The target was the bacterial 16S rRNA (guanine(527)-N(7))-methyltransferase RsmG: MNNEFLAFINSYEDELKKYNKVHNITRLKDIKAAALDSIEILNFVEFKSGINIADIGSGAGFPAIFLAFLKRDCNFYLYEPSYKKSAFLSLIKAKFNLDNVFIKPIKVECEKDLKCDLITSRAFAKTELIVTLCNDITNDNTKFILYKGSFVKDELDCLNEYKLHERNNRIFLEFYKKDFKIITN

The starting design was a 63-residue minibinder: QPPAVERAPVVREFRAKLEEGLAKGATVEELFDLLEEFAPRMDPDQYDYSLEAVNTAEHEREP

The two are predicted to dock like this:
Amino acid sequence: MNNEFLAFINSYEDELKKYNKVHNITRLKDIKAAALDSIEILNFVEFKSGINIADIGSGAGFPAIFLAFLKRDCNFYLYEPSYKKSAFLSLIKAKFNLDNVFIKPIKVECEKDLKCDLITSRAFAKTELIVTLCNDITNDNTKFILYKGSFVKDELDCLNEYKLHERNNRIFLEFYKKDFKIITN
Amino acid sequence: QPPAVERAPVVREFRAKLEEGLAKGATVEELFDLLEEFAPRMDPDQYDYSLEAVNTAEHEREP
């Protein structure tokens, strides 16, 4: 267990409590469990130094803030159009000096200037929609890491090849953009 | 068959209220607030499934 990471989780939770008194951005009860779940993917997938990661629908920062804390040598672009949530993410970035985090208060399909090596998302949309919305920021070699659950089975028909990683009650869906089937009606 | 998460009573109740809110033109912030009222009654899988539903509905309204 990384003691620095545990201290970060505790400080994050204190900031979330303060912010929630005014803005109520989430009532998620077990923040420590959610933070540990956020980083579990690092046991299955290598995040190479210097890559660009786009996190779609970042919310209160799960998974991207916690991944970014541990992977200081990777660049994290957090797409969250909600002002309340993106302002909170900006506060966390500043407080913890997360220089590798870039808050994007826009919908990802509006992004024109970034190409990403890796896409992360939790609870944002079904797989087909996520790939479609990310079309302008990805290429054939871009990897998707989607934080899914028991419902993932219904989302696999759009993929030629994929990996599922299971830990506790979490299912991580891993695939490359090139393995996404183009569905034209 | 729908996933077991869709059949959970708390998820069904939330989905019904979500659809009602959408029909009345609720803002995305109102729909998130609705989800957060339900959040203490949900396990993580139910919460994620329901949050995905809010996000998907908003994107479908906004294209």

The site centred on the target's R122–K126 loop, with nearby basic residues K107, K148 and R170 and aromatic F151. The binder's third helix lay along this surface, while its second helix reached target T26 and R27. All structures and binding effects described here were computed, not measured.

## Step 1: E29W

Within the binder's second helix, E29W sharply decreased predicted affinity. The glutamate had hydrogen-bonded to target S82, whereas the variant could not be placed reliably. A bulky indole may have fitted this polar spot poorly. The starting design remained the baseline.

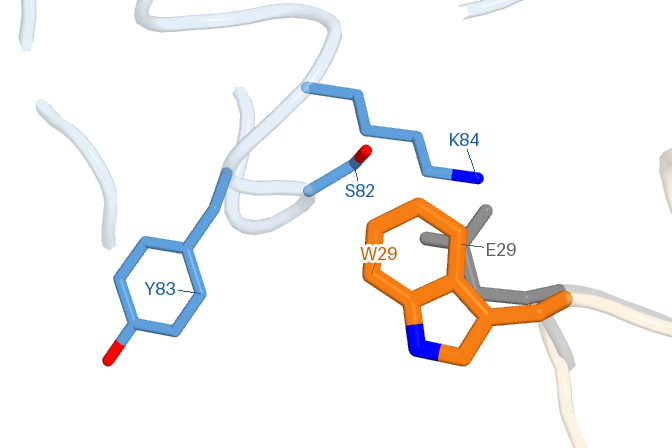
E29W overlaid on the baseline pose near target S82, Y83 and K84, with the old side chain gray, the new one orange and target residues blue. Throughout, dashed lines are the polar contacts of just the one model drawn; some don't hold up in repeat predictions, and the text doesn't count them.

## Step 2: E52Y

Predicted affinity following E52Y, in the third helix, fell below the baseline. Tyrosine preserved the backbone hydrogen bond to target A123 and the packing against A123, A125 and K126, but gave up the salt bridge to K148. That loss apparently outweighed new contacts elsewhere with target N24 and T26.

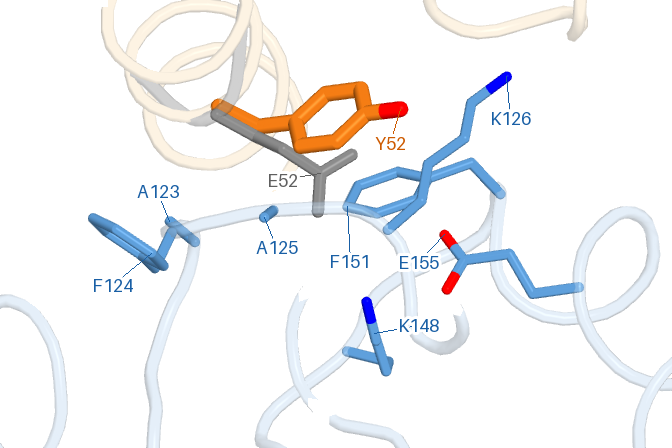
E52Y beside target A123–K126 and K148.

## Step 3: L51S

When L51S was examined, modelled binding was greatly diminished. This third-helix leucine had rested against target A123, and with serine no dependable pose emerged. The small polar side chain probably sacrificed hydrophobic packing and perhaps helix stability.

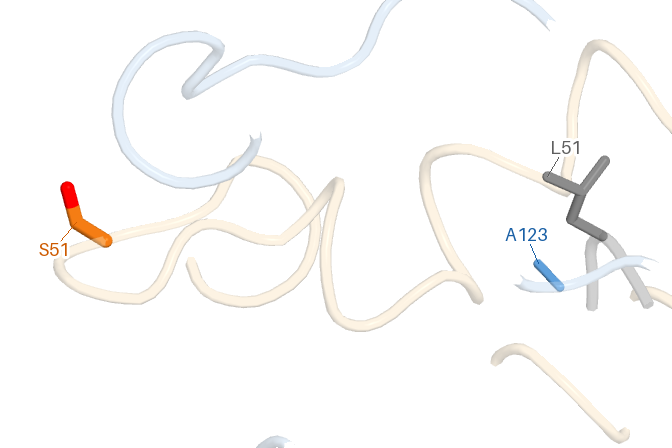
L51S overlaid on the baseline pose beside target A123.

## Step 4: P40D

The predicted interaction between the target and the P40D variant suffered badly. The second-helix proline had only grazed target K29, and the variant's placement was uncertain. So marginal a contact did not explain the loss.

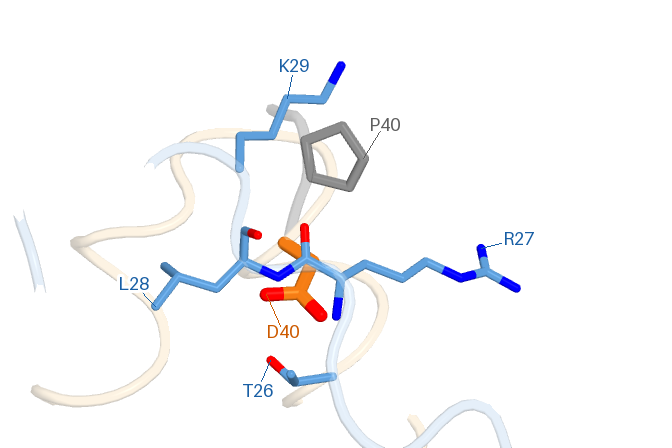
P40D overlaid on the baseline pose near target T26–K29.

## Step 5: E36V and N55V

E36V with N55V gave a much worse predicted binder. In the second helix, E36 had packed against target T26 and R27 and hydrogen-bonded to the R27 backbone. In the third, N55 had bonded to the target's A123 backbone and touched F124. Valine side chains cannot form such bonds, which may explain why no convincing complex emerged, although the two effects could not be separated.

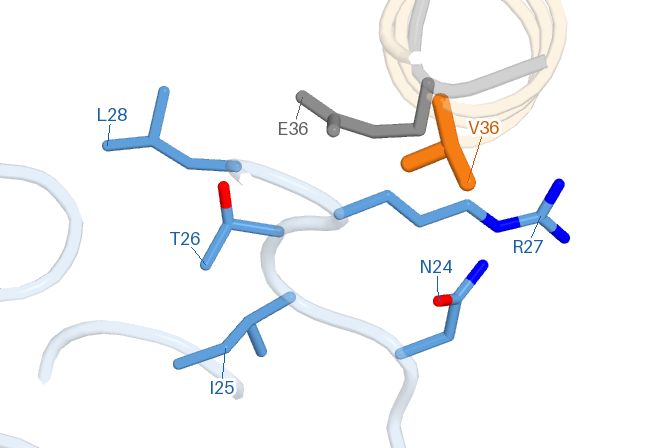
E36V overlaid on the baseline pose near target N24–L28.

## Step 6: D48E

The computed verdict on D48E was a large improvement. Like the aspartate, this third-helix glutamate formed salt bridges with target R122 and R170, but it packed against F151 instead of R122 and A123. Binder E52 and T56 gained contacts with target F124, while binder P3 and H59 lost some packing. The extra methylene plausibly let the helix settle against the loop while retaining its charge pairs. This variant became the baseline.

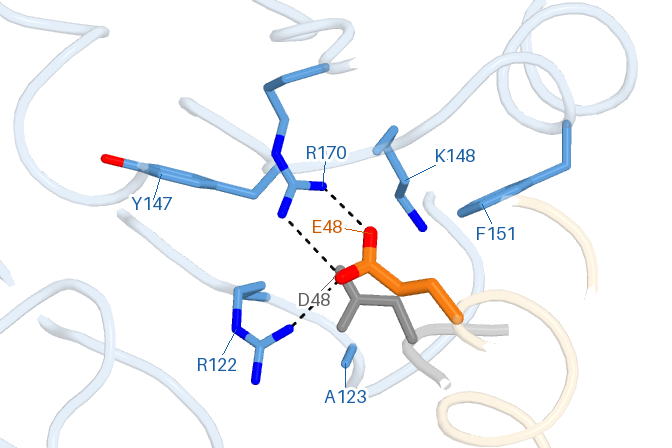
D48E among target R122, F151 and R170.

## Step 7: E52M

The E52M mutation decreased the binder's predicted affinity. Methionine added packing against target K126 and F151 and removed a negative charge near E155, but forfeited the K148 salt bridge. In this background, the added packing seemed insufficient compensation.

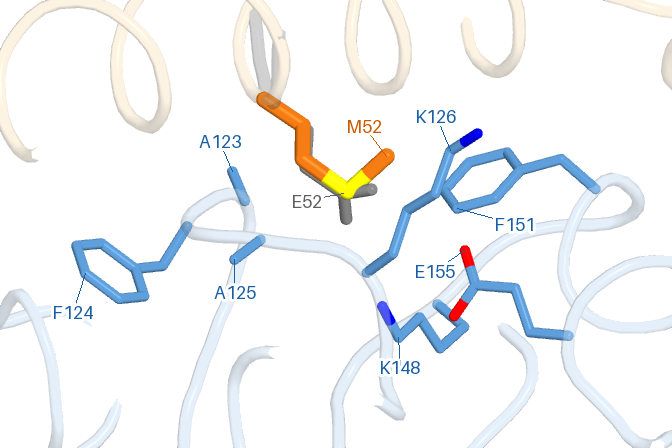
E52M near target K126, K148, F151 and E155.

## Step 8: P3S and H59Y

Relative to the baseline, predicted affinity increased following P3S and H59Y. In the N-terminal loop, proline had made no consistent contact, whereas serine hydrogen-bonded to target D154. In the third helix, tyrosine kept histidine's contacts with target K107, E109 and F124, added packing against P81, E109 and L133, and bonded to the V108 backbone. A larger ring with a polar tip appeared to suit this mixed surface, but either mutation could have supplied the gain. Both were carried forward.

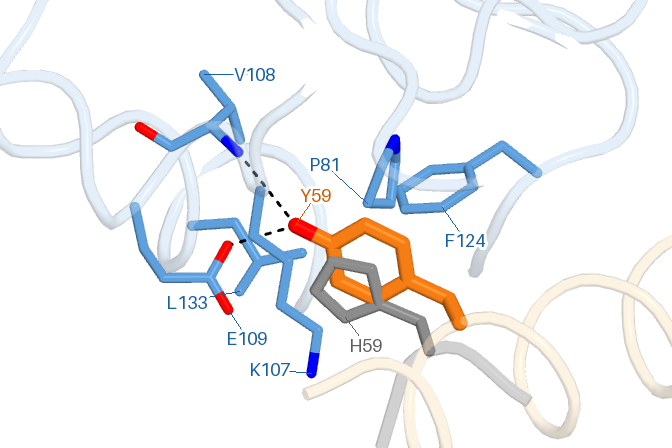
H59Y among target P81, K107–E109, F124 and L133.

## Step 9: D45H and E60W

Here D45H and E60W, both in the third helix, were examined, and modelled binding was essentially unaffected. Histidine kept the hydrogen bond to the target's S150 backbone, lost the one to its side chain and reached N169. Tryptophan leaned on target L129, which glutamate had only brushed. Gains and losses may have cancelled, and neither mutation was kept.

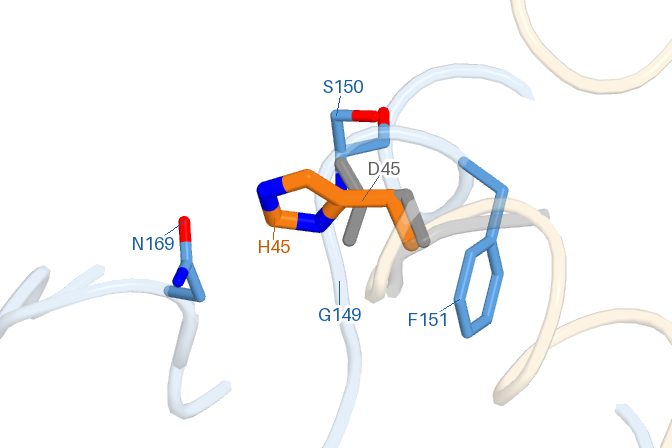
D45H beside target G149, S150 and N169.

## Step 10: E29M and E48R

The predicted interaction suffered severely with E29M and E48R. Methionine exchanged a salt bridge to target R27 for packing against N24. Arginine bonded to the target's N169 backbone but replaced the R170 salt bridge with neighbouring positive charges. Poorer charge complementarity was the likely cause, though neither mutation was tested alone.

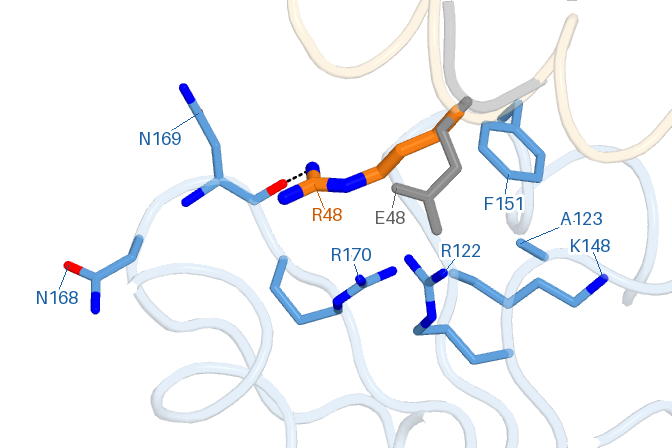
E48R near target R122, F151, N169 and R170.

## Step 11: E52M and E60L

E52M with E60L gave no appreciable change in predicted binding. Methionine again lost the bridge to target K148 and reached K126 and F151, while leucine merely skimmed L129. The contacts did not show why E52M was tolerated here, where both the baseline and the accompanying mutation differed from step 7. The baseline stood.

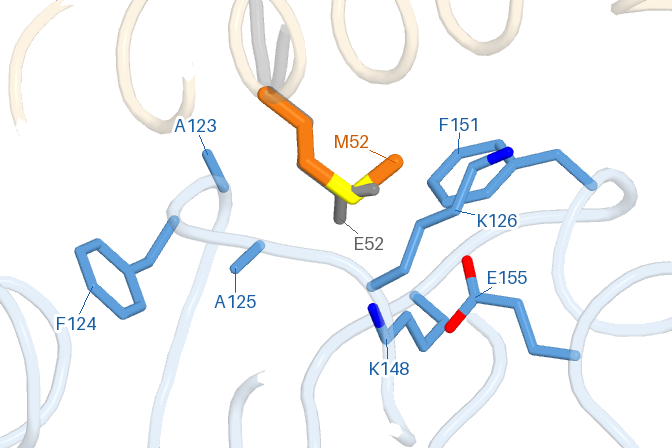
E52M beside target A123–K126, K148 and F151.

## Step 12: Y59D

The computed verdict on Y59D was much weaker binding, with no trustworthy pose. Aspartate probably could not replace the ring's packing against target P81, F124 and L133, and its charge may have been repelled by E109.

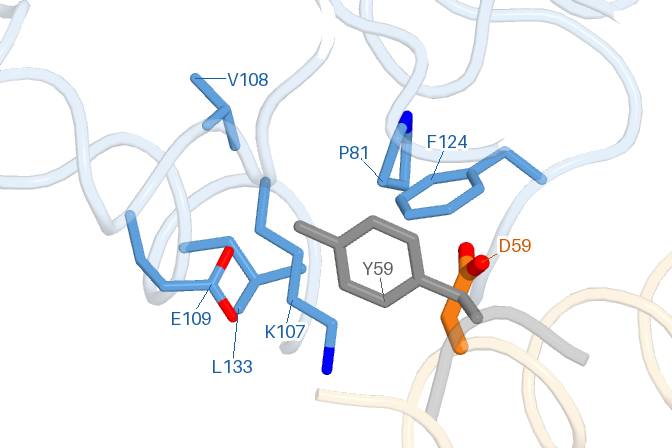
Y59D overlaid on the baseline pose among target P81, E109, F124 and L133.

## Step 13: E52Y

Within the updated baseline, E52Y decreased predicted affinity. Tyrosine reached target K126 and F151 but offered K148 a hydrogen bond in place of a salt bridge, and binder S3 lost its bonds to target D154. A neutral hydroxyl seemed an incomplete substitute for the carboxylate.

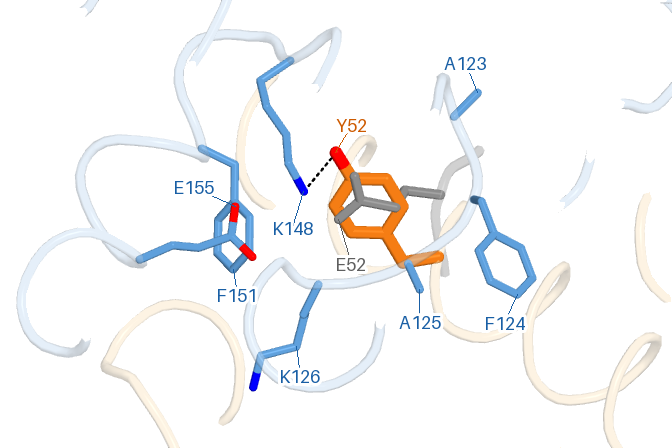
E52Y near target K126, K148 and F151.

## Step 14: E62I

Predicted affinity was roughly maintained following E62I in the C-terminal loop. Isoleucine retained contact with target P81 and added packing against K107, while binder E29 and F32 lost contact with target R27. The hydrogen bond to K107 came from the binder's backbone and survived, which may explain the tolerance. The mutation was not kept.

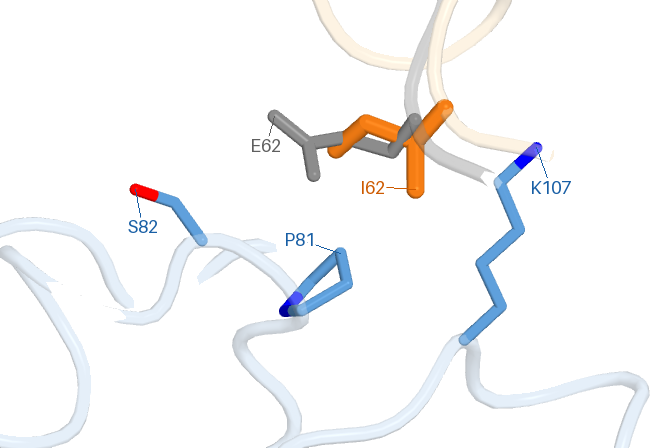
E62I beside target P81, S82 and K107.

## Step 15: E6A and E62T

When the loop mutations E6A and E62T were examined together, modelled binding was enhanced. Alanine removed a negative charge near target D154. Threonine kept the backbone hydrogen bond to target K107 but lost the P81 contact. Relief of repulsion was a plausible explanation, although neither mutation was isolated. Both entered the baseline.

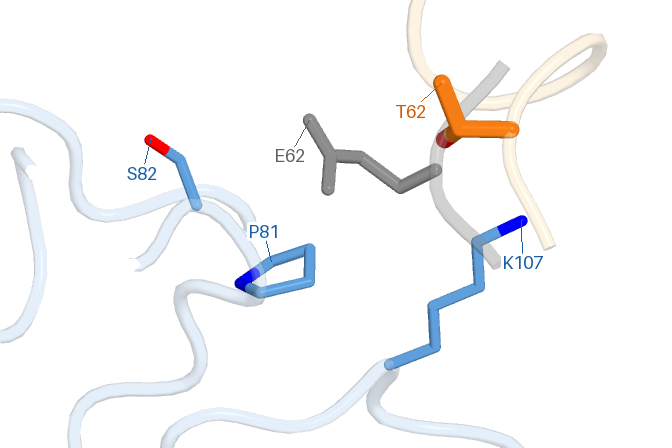
E62T beside target P81, S82 and K107.

## Step 16: E36I and E52F

The predicted interaction suffered heavily with E36I and E52F. Isoleucine rested against target R27 as glutamate had, while phenylalanine touched K148 and F151 but formed no salt bridge. Binder T56 also lost its backbone-to-backbone bond with target F124. These polar losses probably contributed, but each mutation's share remained unknown.

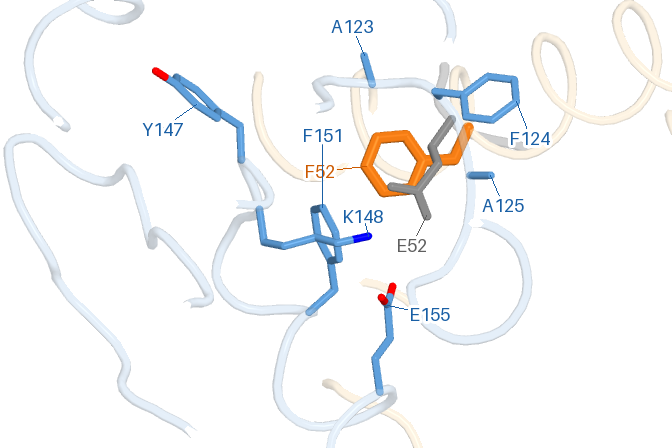
E52F among target A123–A125, K148 and F151.

## The resulting design

The best design came from step 15, carried P3S, E6A, D48E, H59Y and E62T, and was predicted to bind far better than the start.

Its sequence was: QPSAVARAPVVREFRAKLEEGLAKGATVEELFDLLEEFAPRMDPDQYEYSLEAVNTAEYERTP

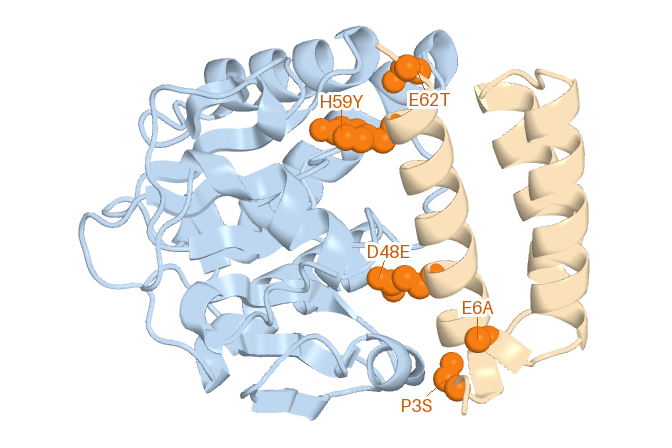
The final complex, with the target pale blue, the binder pale orange and side chains that differ from the start as orange spheres.

The predictions favored an interface carried by the binder's third helix. The clearest preference was for glutamate at position 48, paired with target R122 and R170. Position 51 favored leucine against target A123, and no replacement improved on glutamate at 52 opposite target K148. Position 59 suited tyrosine, which combined aromatic packing with hydrogen bonds. Polar binder residues D45, N55 and T56 bonded to the target's backbone. Near target D154, serine at 3 and alanine at 6 accompanied gains, while position 62 accepted varied side chains.

The predictions disfavored serine at 51, aspartate at 40 or 59, tryptophan at 29 and aromatic residues at 52. On the less direct evidence of paired mutations, they also argued against a positive charge at 48 and branched hydrophobic residues at 36 or 55.